Biochemist: A lone phenylalanine sits among the charged side chains of this site on a bacterial RNA helicase, and our binder is a nanobody.

The target sequence is: MKPNDVAAWMLALIEREGCLYQDDVVDYLVKQDAEELLRENADGNLVVGTQVLTAFRKLTESDVVWVKPDRYWRFRVAEDEPGREARG

The starting nanobody is: EVQLVESGGGLVQPGGSLTLSCAASGFTVSSRIMAWYRQAPGKKRELVAGIIFSGRTNYMDSVKGRFTISRDNAKNSVYLQMNSLRAEDTAVYYCAARTGRRSPGPFYWGQGTLVTVSS

Modelled complex:
């Protein structure tokens, strides 16, 4: 399973569902036996790996924001501040 | 209050064209995510086309190259141009909006407009 394929799947989910939680991506990659596309953060938790995130950023550019407090991605709206992160 | 009103549905021959319109009130279409969904009898409602804040569009595979979503910010409206229509495009078409603030909010739906593709 390639990083670009995962990024396309992530974008399609956001298009269909409106948002995408990181935990759901992690669960998907575990189920697909693609744990090489995950990484451990400083707290020891599994998160989406750098190769997938890089592909996802390239695919989505500025159209998708990471909502940090709630750990999900969604499309940008007019009220969002510049940048890839949102507080809520 | 948020309101979406679809129009432009009707009976059309295979290979024909139709333009659906969605007039919005209670919010600005250019500041939100807008989409067209359709539901045929006995099937689940499915995403047909979407347009996000930046203007980027997306389409289901079976309509790519035949359908075009667009918006007109001055008229606060969204359109679906449907070309090369097929019998399987027969459905009730719904305009939809996600008008919540930053978080995922509920979809708002119009009442739907019927498109029938038949000889």
């Amino acid at each position: 399973m390639k990083p670009n394929d995962v990024a396309a799947w992530m974008l399609a989910l956001i298009e269909r569902e409106g948002c995408l939680y990181q935990d759901d991506v992690v669960d998907y990659l575990v189920k697909q036996d693609a744990e090489e596309l995950l990484r451990e953060n400083a707290d020891g938790n599994l998160v989406v790996g750098t190769q997938v995130l890089t592909a996802f950023r390239k695919l989505t550019e500025s159209d998708v924001v990471w909502v940090k407090p709630d750990r999900y991605w969604r499309f940008r709206v007019a009220e969002d501040e510049p940048g890839r992160e949102a507080r809520g | 209050e948020v309101q979406l009103v679809e129009s432009g549905g009707g009976l059309v021959q295979p290979g024909g064209s139709l333009t659906l319109s969605c007039a919005a009130s209670g919010f600005t279409v250019s500041s939100r995510i807008m989409a067209w969904y359709r539901q045929a009898p006995g099937k689940k409602r499915e995403l047909v086309a979407g347009i996000i804040f930046s203007g980027r569009t997306n389409y289901m595979d079976s309509v790519k190259g035949r359908f075009t979503i667009s918006r007109d910010n001055a008229k606060n409206s969204v359109y679906l141009q449907m070309n090369s229509l097929r019998a399987e495009d027969t459905a009730v078409y719904y305009c939809a909006a996600r008008t919540g603030r930053r978080s995922p909010g509920p979809f708002y739906w119009g009442q739907g407009t019927l498109v029938t593709v038949s000889s």

How do the two meet?

Structural biologist: Every structure and binding effect we discuss is computed, and nothing is measured. Numbering runs sequentially along each chain, with no antibody scheme. That phenylalanine is target Phe75, and binder Ile33 in CDR1 and Ile52 in CDR2 rest against it. Nearby, target Asp63 meets binder Ile52, Ser54 and Arg56. We compare each step with the baseline, the best design up to that point.

Biochemist: Take P104L, in CDR3. Binder Pro104 only grazes target Cys19. What does leucine do?

Structural biologist: It is predicted to be harmless, with no real gain, so the baseline stays. Leu104 does settle against Cys19, but that contact seems to be worth little.

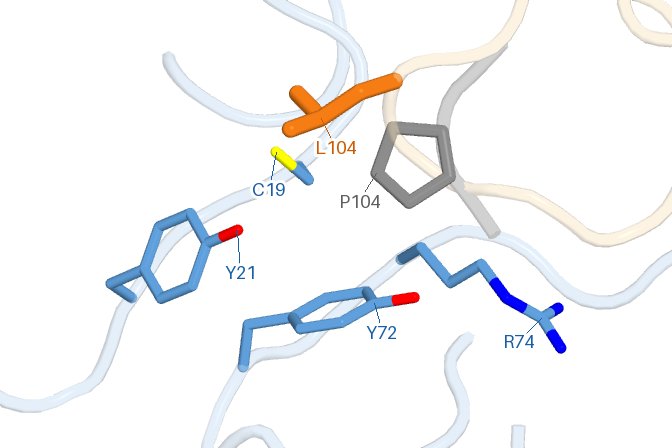
P104L beside target Cys19, Tyr21, Tyr72 and Arg74, with the old side chain gray, the new one orange and target residues blue. Only one of the repeated predictions is pictured each time, with dashes for its possible hydrogen bonds; the text goes by what most predictions agree on, which may be fewer bonds.

Biochemist: In CDR2, Arg56 forms a salt bridge with target Asp63 and a hydrogen bond to the backbone of target Leu59. What about R56N?

Structural biologist: That is expected to hurt badly. The nanobody no longer has a reliable placement, so there are no new contacts to interpret. Asparagine is neutral and much shorter, and it may be unable to reach either partner.

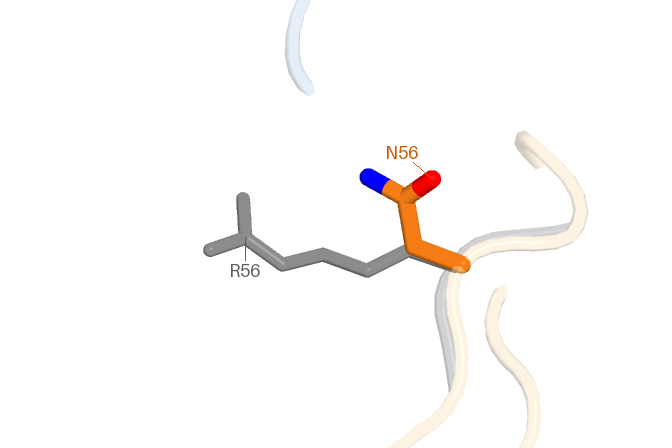
R56N, with the old binder laid onto the new pose and no target residue near enough to draw.

Biochemist: And R102P? Arg102, in CDR3, just brushes target Tyr72 and Arg74.

Structural biologist: The substitution is predicted to be helpful and enters the baseline. Pro102 nestles against target Cys19, Tyr21 and Tyr72. A compact nonpolar ring probably suits this aromatic patch better than a long charged chain, and it may also stiffen the loop.

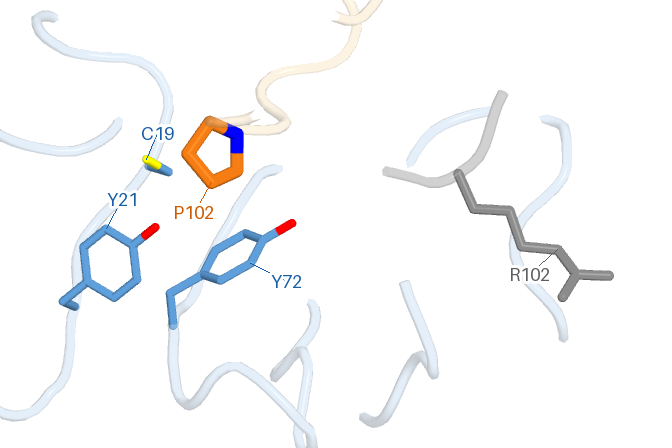
R102P with target Cys19, Tyr21 and Tyr72, the old binder laid onto the new pose.

Biochemist: Asn58 in CDR2 lies against target Glu15. How does N58Q fare?

Structural biologist: It is predicted to be very harmful, and we keep asparagine. No trustworthy pose emerges, so the contacts cannot tell us why one extra methylene costs so much.

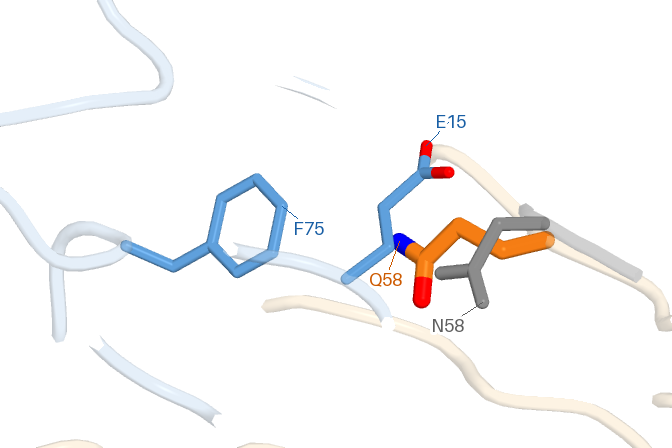
N58Q with target Glu15 and Phe75.

Biochemist: R98D reverses a charge in CDR3, where Arg98 donates a hydrogen bond to the backbone of target Glu15. What follows?

Structural biologist: The reversal is expected to hurt, so Arg98 stays. Asp98 finds no stable partner, the nanobody shifts, and binder Pro102 loses target Tyr21. Aspartate cannot donate that bond, and target Glu15 and Glu17 may repel it.

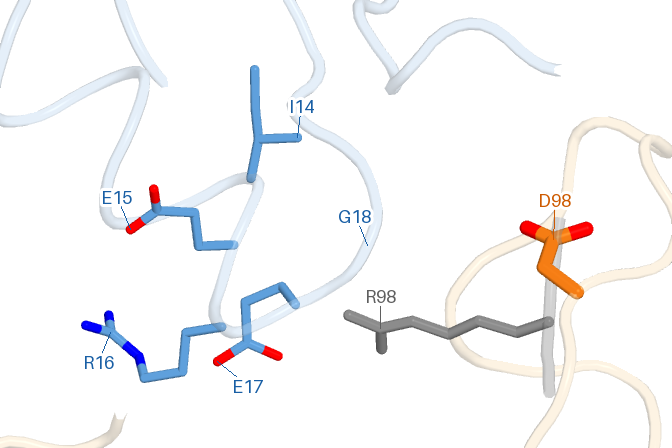
R98D with the target stretch from Ile14 to Gly18.

Biochemist: Arg32 in CDR1 makes a salt bridge with target Glu79. What happens with R32Y?

Structural biologist: Tyrosine is expected to help, and we carry it forward. At this stage Tyr32 has no persistent contact with the target, so the contacts leave the gain unexplained. The salt bridge appears dispensable, as exposed ones often are when water competes for both charges.

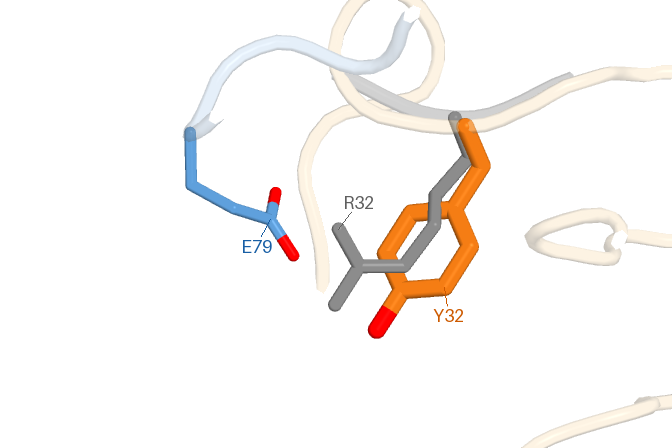
R32Y with target Glu79.

Biochemist: Then F53I, in CDR2. Phe53 lies across target Arg76, Val77 and Ala78.

Structural biologist: This is predicted to be helpful, and it joins R32Y/R102P in the baseline. Ile53 keeps Arg76 and Val77 but gives up Ala78. The smaller, branched side chain perhaps fits this target loop more comfortably, despite covering less of it.

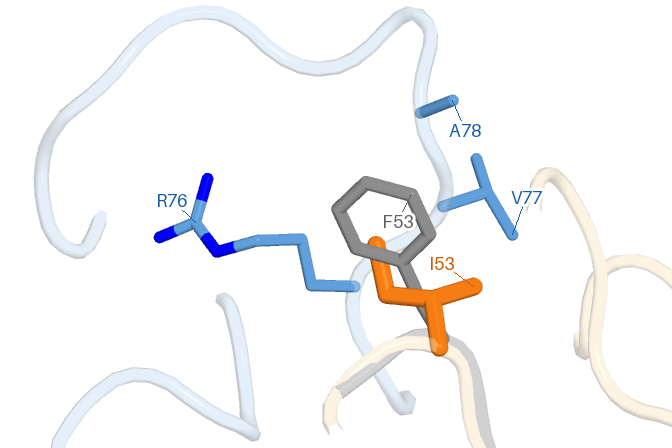
F53I with target Arg76, Val77 and Ala78.

Biochemist: P102R puts arginine back where binder Pro102 touches target Cys19, Tyr21 and Tyr72. How does that go on this baseline?

Structural biologist: It is expected to hurt a great deal, so proline remains. Arg102 only skims target Tyr72 and Gly88. Its binder neighbor Arg101 rearranges, trading its packing on target Arg74 and Gly88 for hydrogen bonds with Arg74 and Glu79 and some packing on Glu79. Those bonds apparently cannot make up for vacating the aromatic patch.

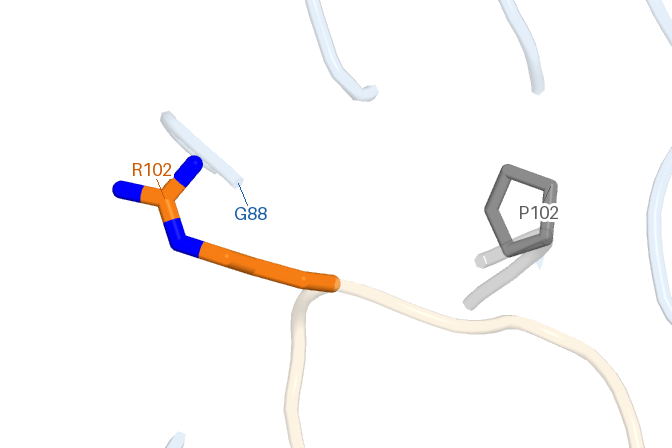
P102R with target Gly88, the old binder laid onto the new pose.

Biochemist: Ser31 in CDR1 shares a backbone-to-backbone hydrogen bond with target Ala78. What does S31F do?

Structural biologist: The prediction is a harmless change, and the baseline holds. Phe31 preserves the bond and also leans on Ala78, which seems to add little.

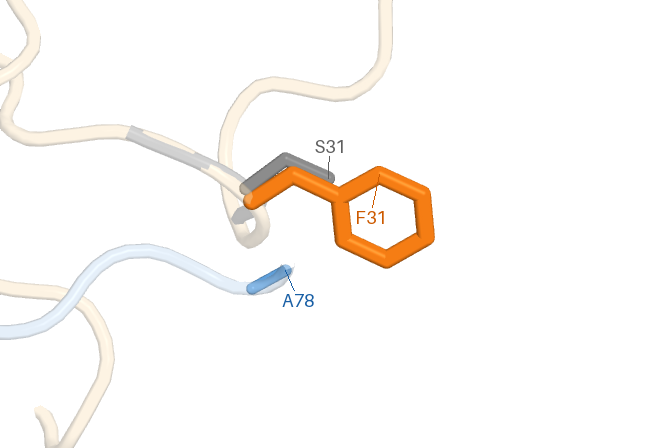
S31F with target Ala78.

Biochemist: And S31L, replacing the same serine bonded to target Ala78?

Structural biologist: Leucine is predicted to be harmful, so serine stays. Leu31 also touches Ala78, but the backbone bond is gone. Read alongside phenylalanine, this suggests that the bond matters more than side-chain packing here.

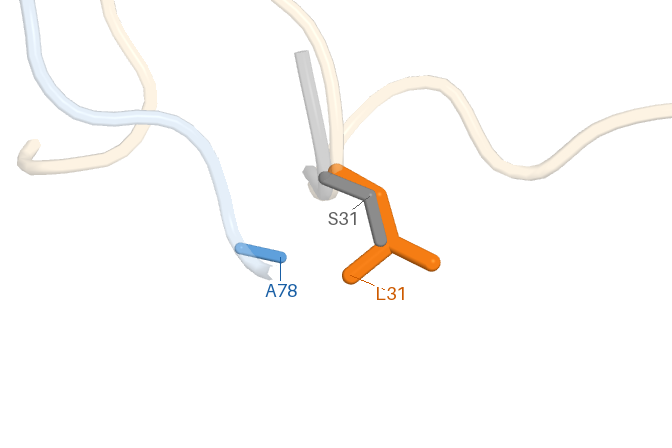
S31L with target Ala78.

Biochemist: Arg101 in CDR3 lies against target Arg74 despite their like charges. It also forms a salt bridge with target Glu79, and touches and hydrogen-bonds to target Gly88. What about R101Q?

Structural biologist: That is expected to hurt, and we leave it out. Gln101 makes only glancing contact with target Tyr72, Arg74 and Gly88. Losing the salt bridge and packing probably outweighs any relief from repulsion.

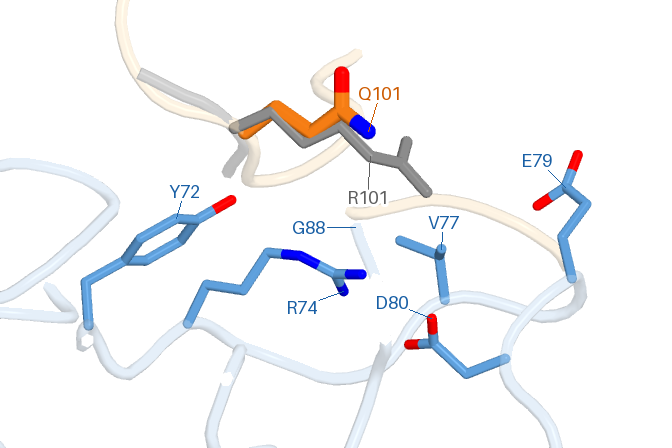
R101Q with target Tyr72, Arg74, Glu79 and Gly88 among the residues drawn.

Biochemist: T99S removes a methyl group from CDR3, where Thr99 lightly touches target Arg74, Phe75 and Val77. Does it register?

Structural biologist: It is expected neither to help nor to hurt, leaving the baseline alone. Ser99 has the same faint contacts, so the methyl likely contributes little.

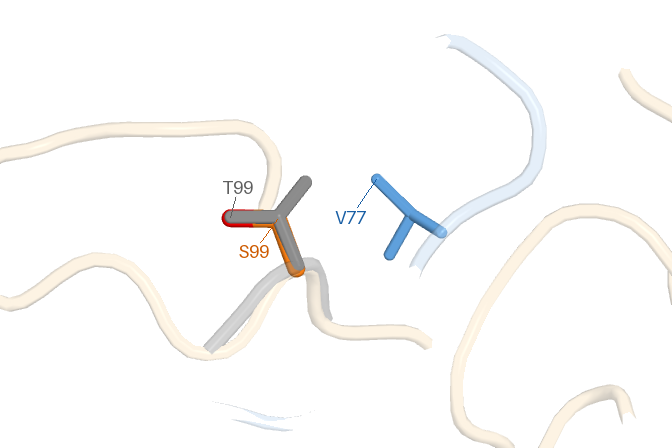
T99S with target Val77.

Biochemist: Binder Ile52 rests on target Asp63 and Phe75. What comes of I52Y?

Structural biologist: It is predicted to be severely harmful, so isoleucine stays. Tyr52 keeps both contacts and adds a hydrogen bond to target Glu15. Elsewhere, though, binder Ile53, Asn58 and Arg101 lose their packing on target Arg76, Glu15 and Gly88, respectively. The larger ring may act as a wedge in the interface.

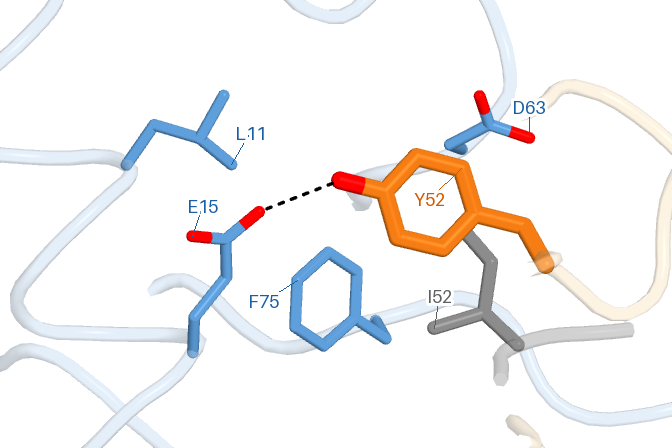
I52Y with target Leu11, Glu15, Asp63 and Phe75.

Biochemist: Gly100 in CDR3 is just within reach of target Gly18, Cys19, Tyr72 and Arg74. How about G100M?

Structural biologist: Methionine is expected to hurt greatly, and we drop it. Met100 presses on target Gly18, Arg74 and Phe75, but binder Ser31 loses its bond to target Ala78, and binder Ile53 leaves target Arg76. Making room for the side chain probably displaces the other loops.

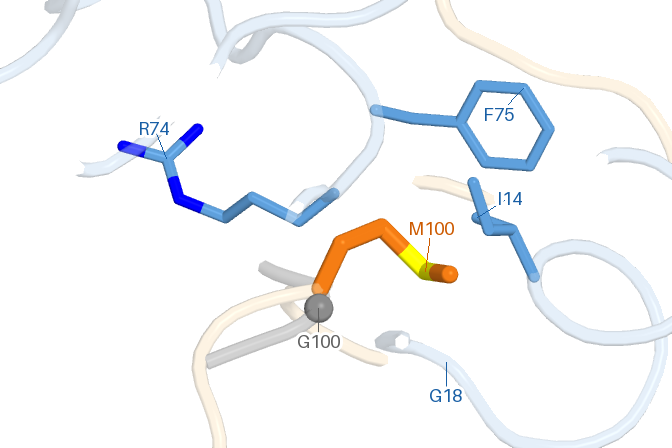
G100M with target Ile14, Gly18, Arg74 and Phe75.

Biochemist: Back to binder Asn58, against target Glu15. What does N58F give?

Structural biologist: It is predicted to be helpful and becomes part of the baseline. Phe58 keeps Glu15 and reaches target Phe75, while binder Arg98 gains hydrogen bonds to the target backbone at Ile14 and Glu15. Given the glutamine result, the benefit likely comes from a flat aromatic surface and not simply from length.

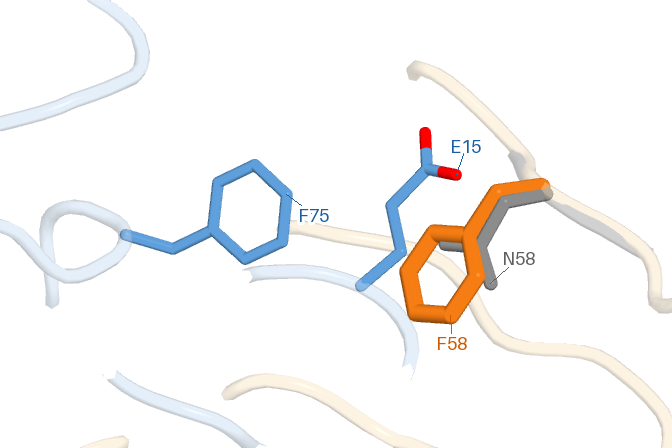
N58F with target Glu15 and Phe75.

Biochemist: Binder Arg56 still engages target Asp63 and the Leu59 backbone. What about R56Q?

Structural biologist: Glutamine is predicted to be harmless, though no better, so arginine stays. Gln56 merely grazes Asp63, which suggests that the salt bridge is not essential here. Its extra length may explain the contrast with asparagine, but so may the substitutions the baseline has since gained.

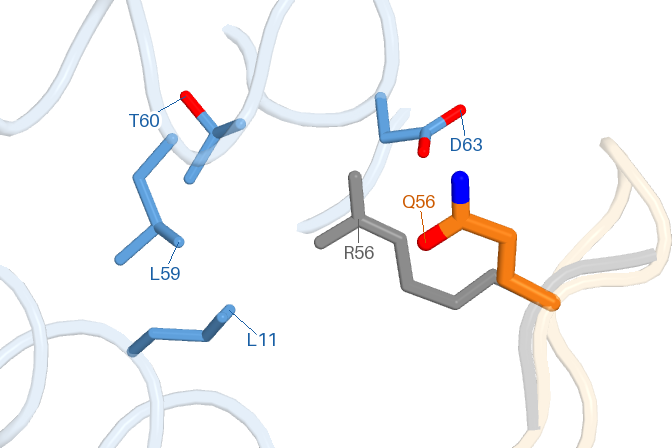
R56Q with target Leu11, Leu59, Thr60 and Asp63.

Biochemist: R101E flips the charge of binder Arg101, which lies against target Arg74 and Gly88 and pairs with Glu79. What is the effect?

Structural biologist: The flip is expected to hurt and is not kept. Glu101 forms a salt bridge with target Arg74 and a hydrogen bond to target Tyr72, but gives up Glu79 and Gly88. As with glutamine, arginine's reach to those partners seems to be worth more.

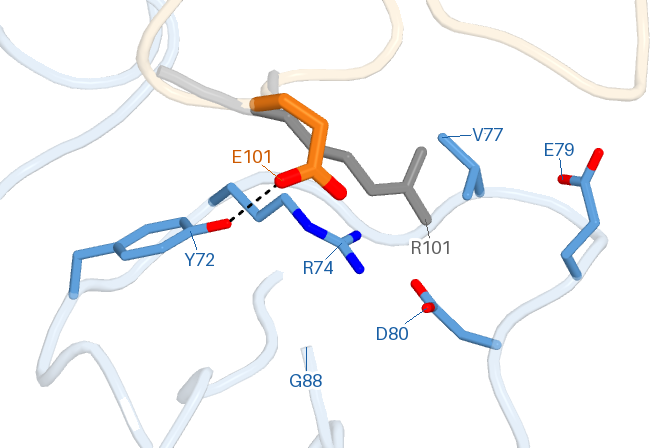
R101E with target Tyr72, Arg74, Val77, Glu79, Asp80 and Gly88.

Biochemist: And T99I, where binder Thr99 skims target Arg74, Phe75 and Val77?

Structural biologist: Isoleucine is predicted to be harmful, so threonine remains. Ile99 makes no lasting contact with the target. Since serine is tolerated, the loop may need a small residue or a hydroxyl here.

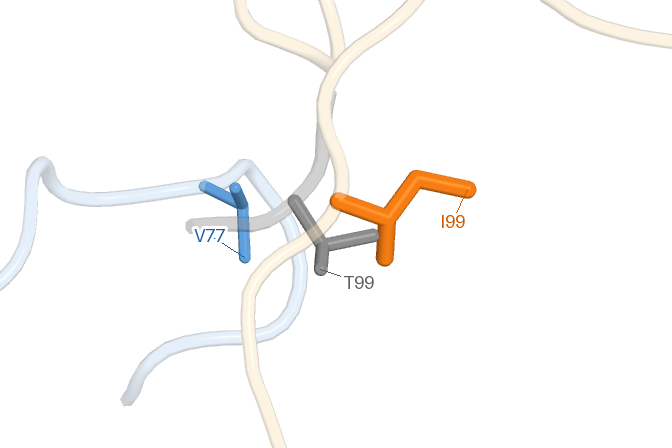
T99I with target Val77.

Biochemist: What does G100M do with Phe58 in the binder? Gly100 still lies lightly against target Gly18, Cys19, Tyr72 and Arg74.

Structural biologist: Again it is expected to hurt, though less sharply, and glycine stays. Met100 touches Arg74 and makes a backbone hydrogen bond to Tyr72. Binder Pro104 gains Cys19, and binder Arg101 no longer holds its charge close to Arg74, but binder Pro102 loses target Cys19 and Tyr21. Both times, methionine appears to gain contacts at the expense of more useful ones.

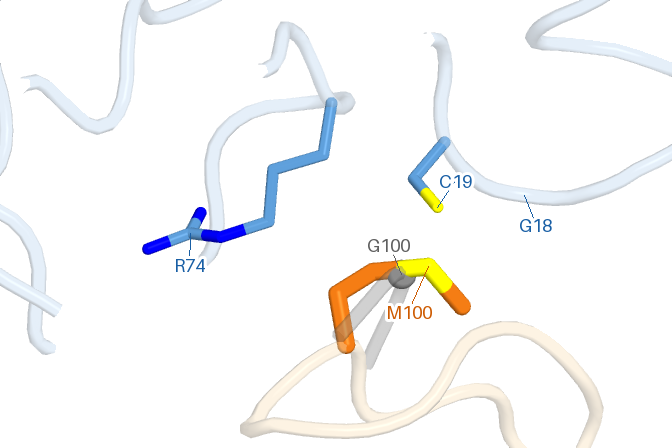
G100M with target Gly18, Cys19 and Arg74.

Biochemist: Which design ranks highest overall?

Structural biologist: The one carrying R32Y/F53I/N58F/R102P. It is predicted to bind far better than the start, with a confidently modelled interface.

Its sequence is: EVQLVESGGGLVQPGGSLTLSCAASGFTVSSYIMAWYRQAPGKKRELVAGIIISGRTFYMDSVKGRFTISRDNAKNSVYLQMNSLRAEDTAVYYCAARTGRPSPGPFYWGQGTLVTVSS

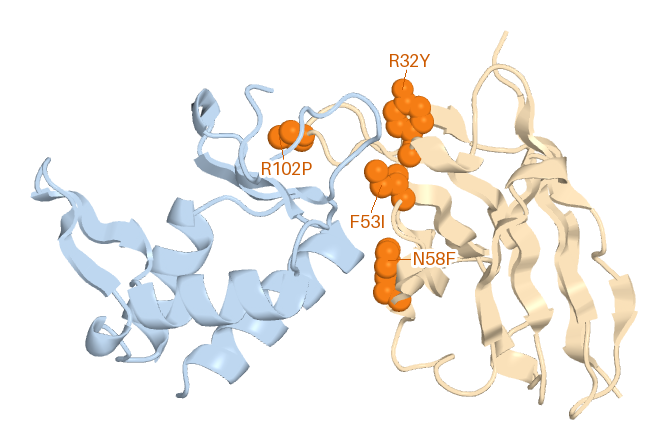
The whole final complex, with the target pale blue, the binder pale orange and the side chains that differ from the start as orange spheres.

Biochemist: So what does this target want from a binder?

Structural biologist: The predictions favor nonpolar packing around target Phe75, supplied by binder Ile33, Ile52 and an aromatic ring at 58. They favor proline at 102 against target Cys19, Tyr21 and Tyr72, and isoleucine at 53 on target Arg76 and Val77. Tyrosine is preferred to arginine at 32, and in the final model it rests on target Val77 and Glu79.

Among polar contacts, they favor binder Arg98 for the target backbone at Ile14 and Glu15, binder Arg101 for target Glu79, and a residue at 31 that preserves the backbone bond to target Ala78. Binder Ser54 and Arg56 engage target Asp63, although glutamine at 56 does about as well in the final design.

In the binder, they argue against added bulk at 52, 99 and 100, acidic residues at 98 and 101, leucine at 31, asparagine at 56, and glutamine at 58 or 101. In these models, a new contact seldom pays if it disturbs those already in place.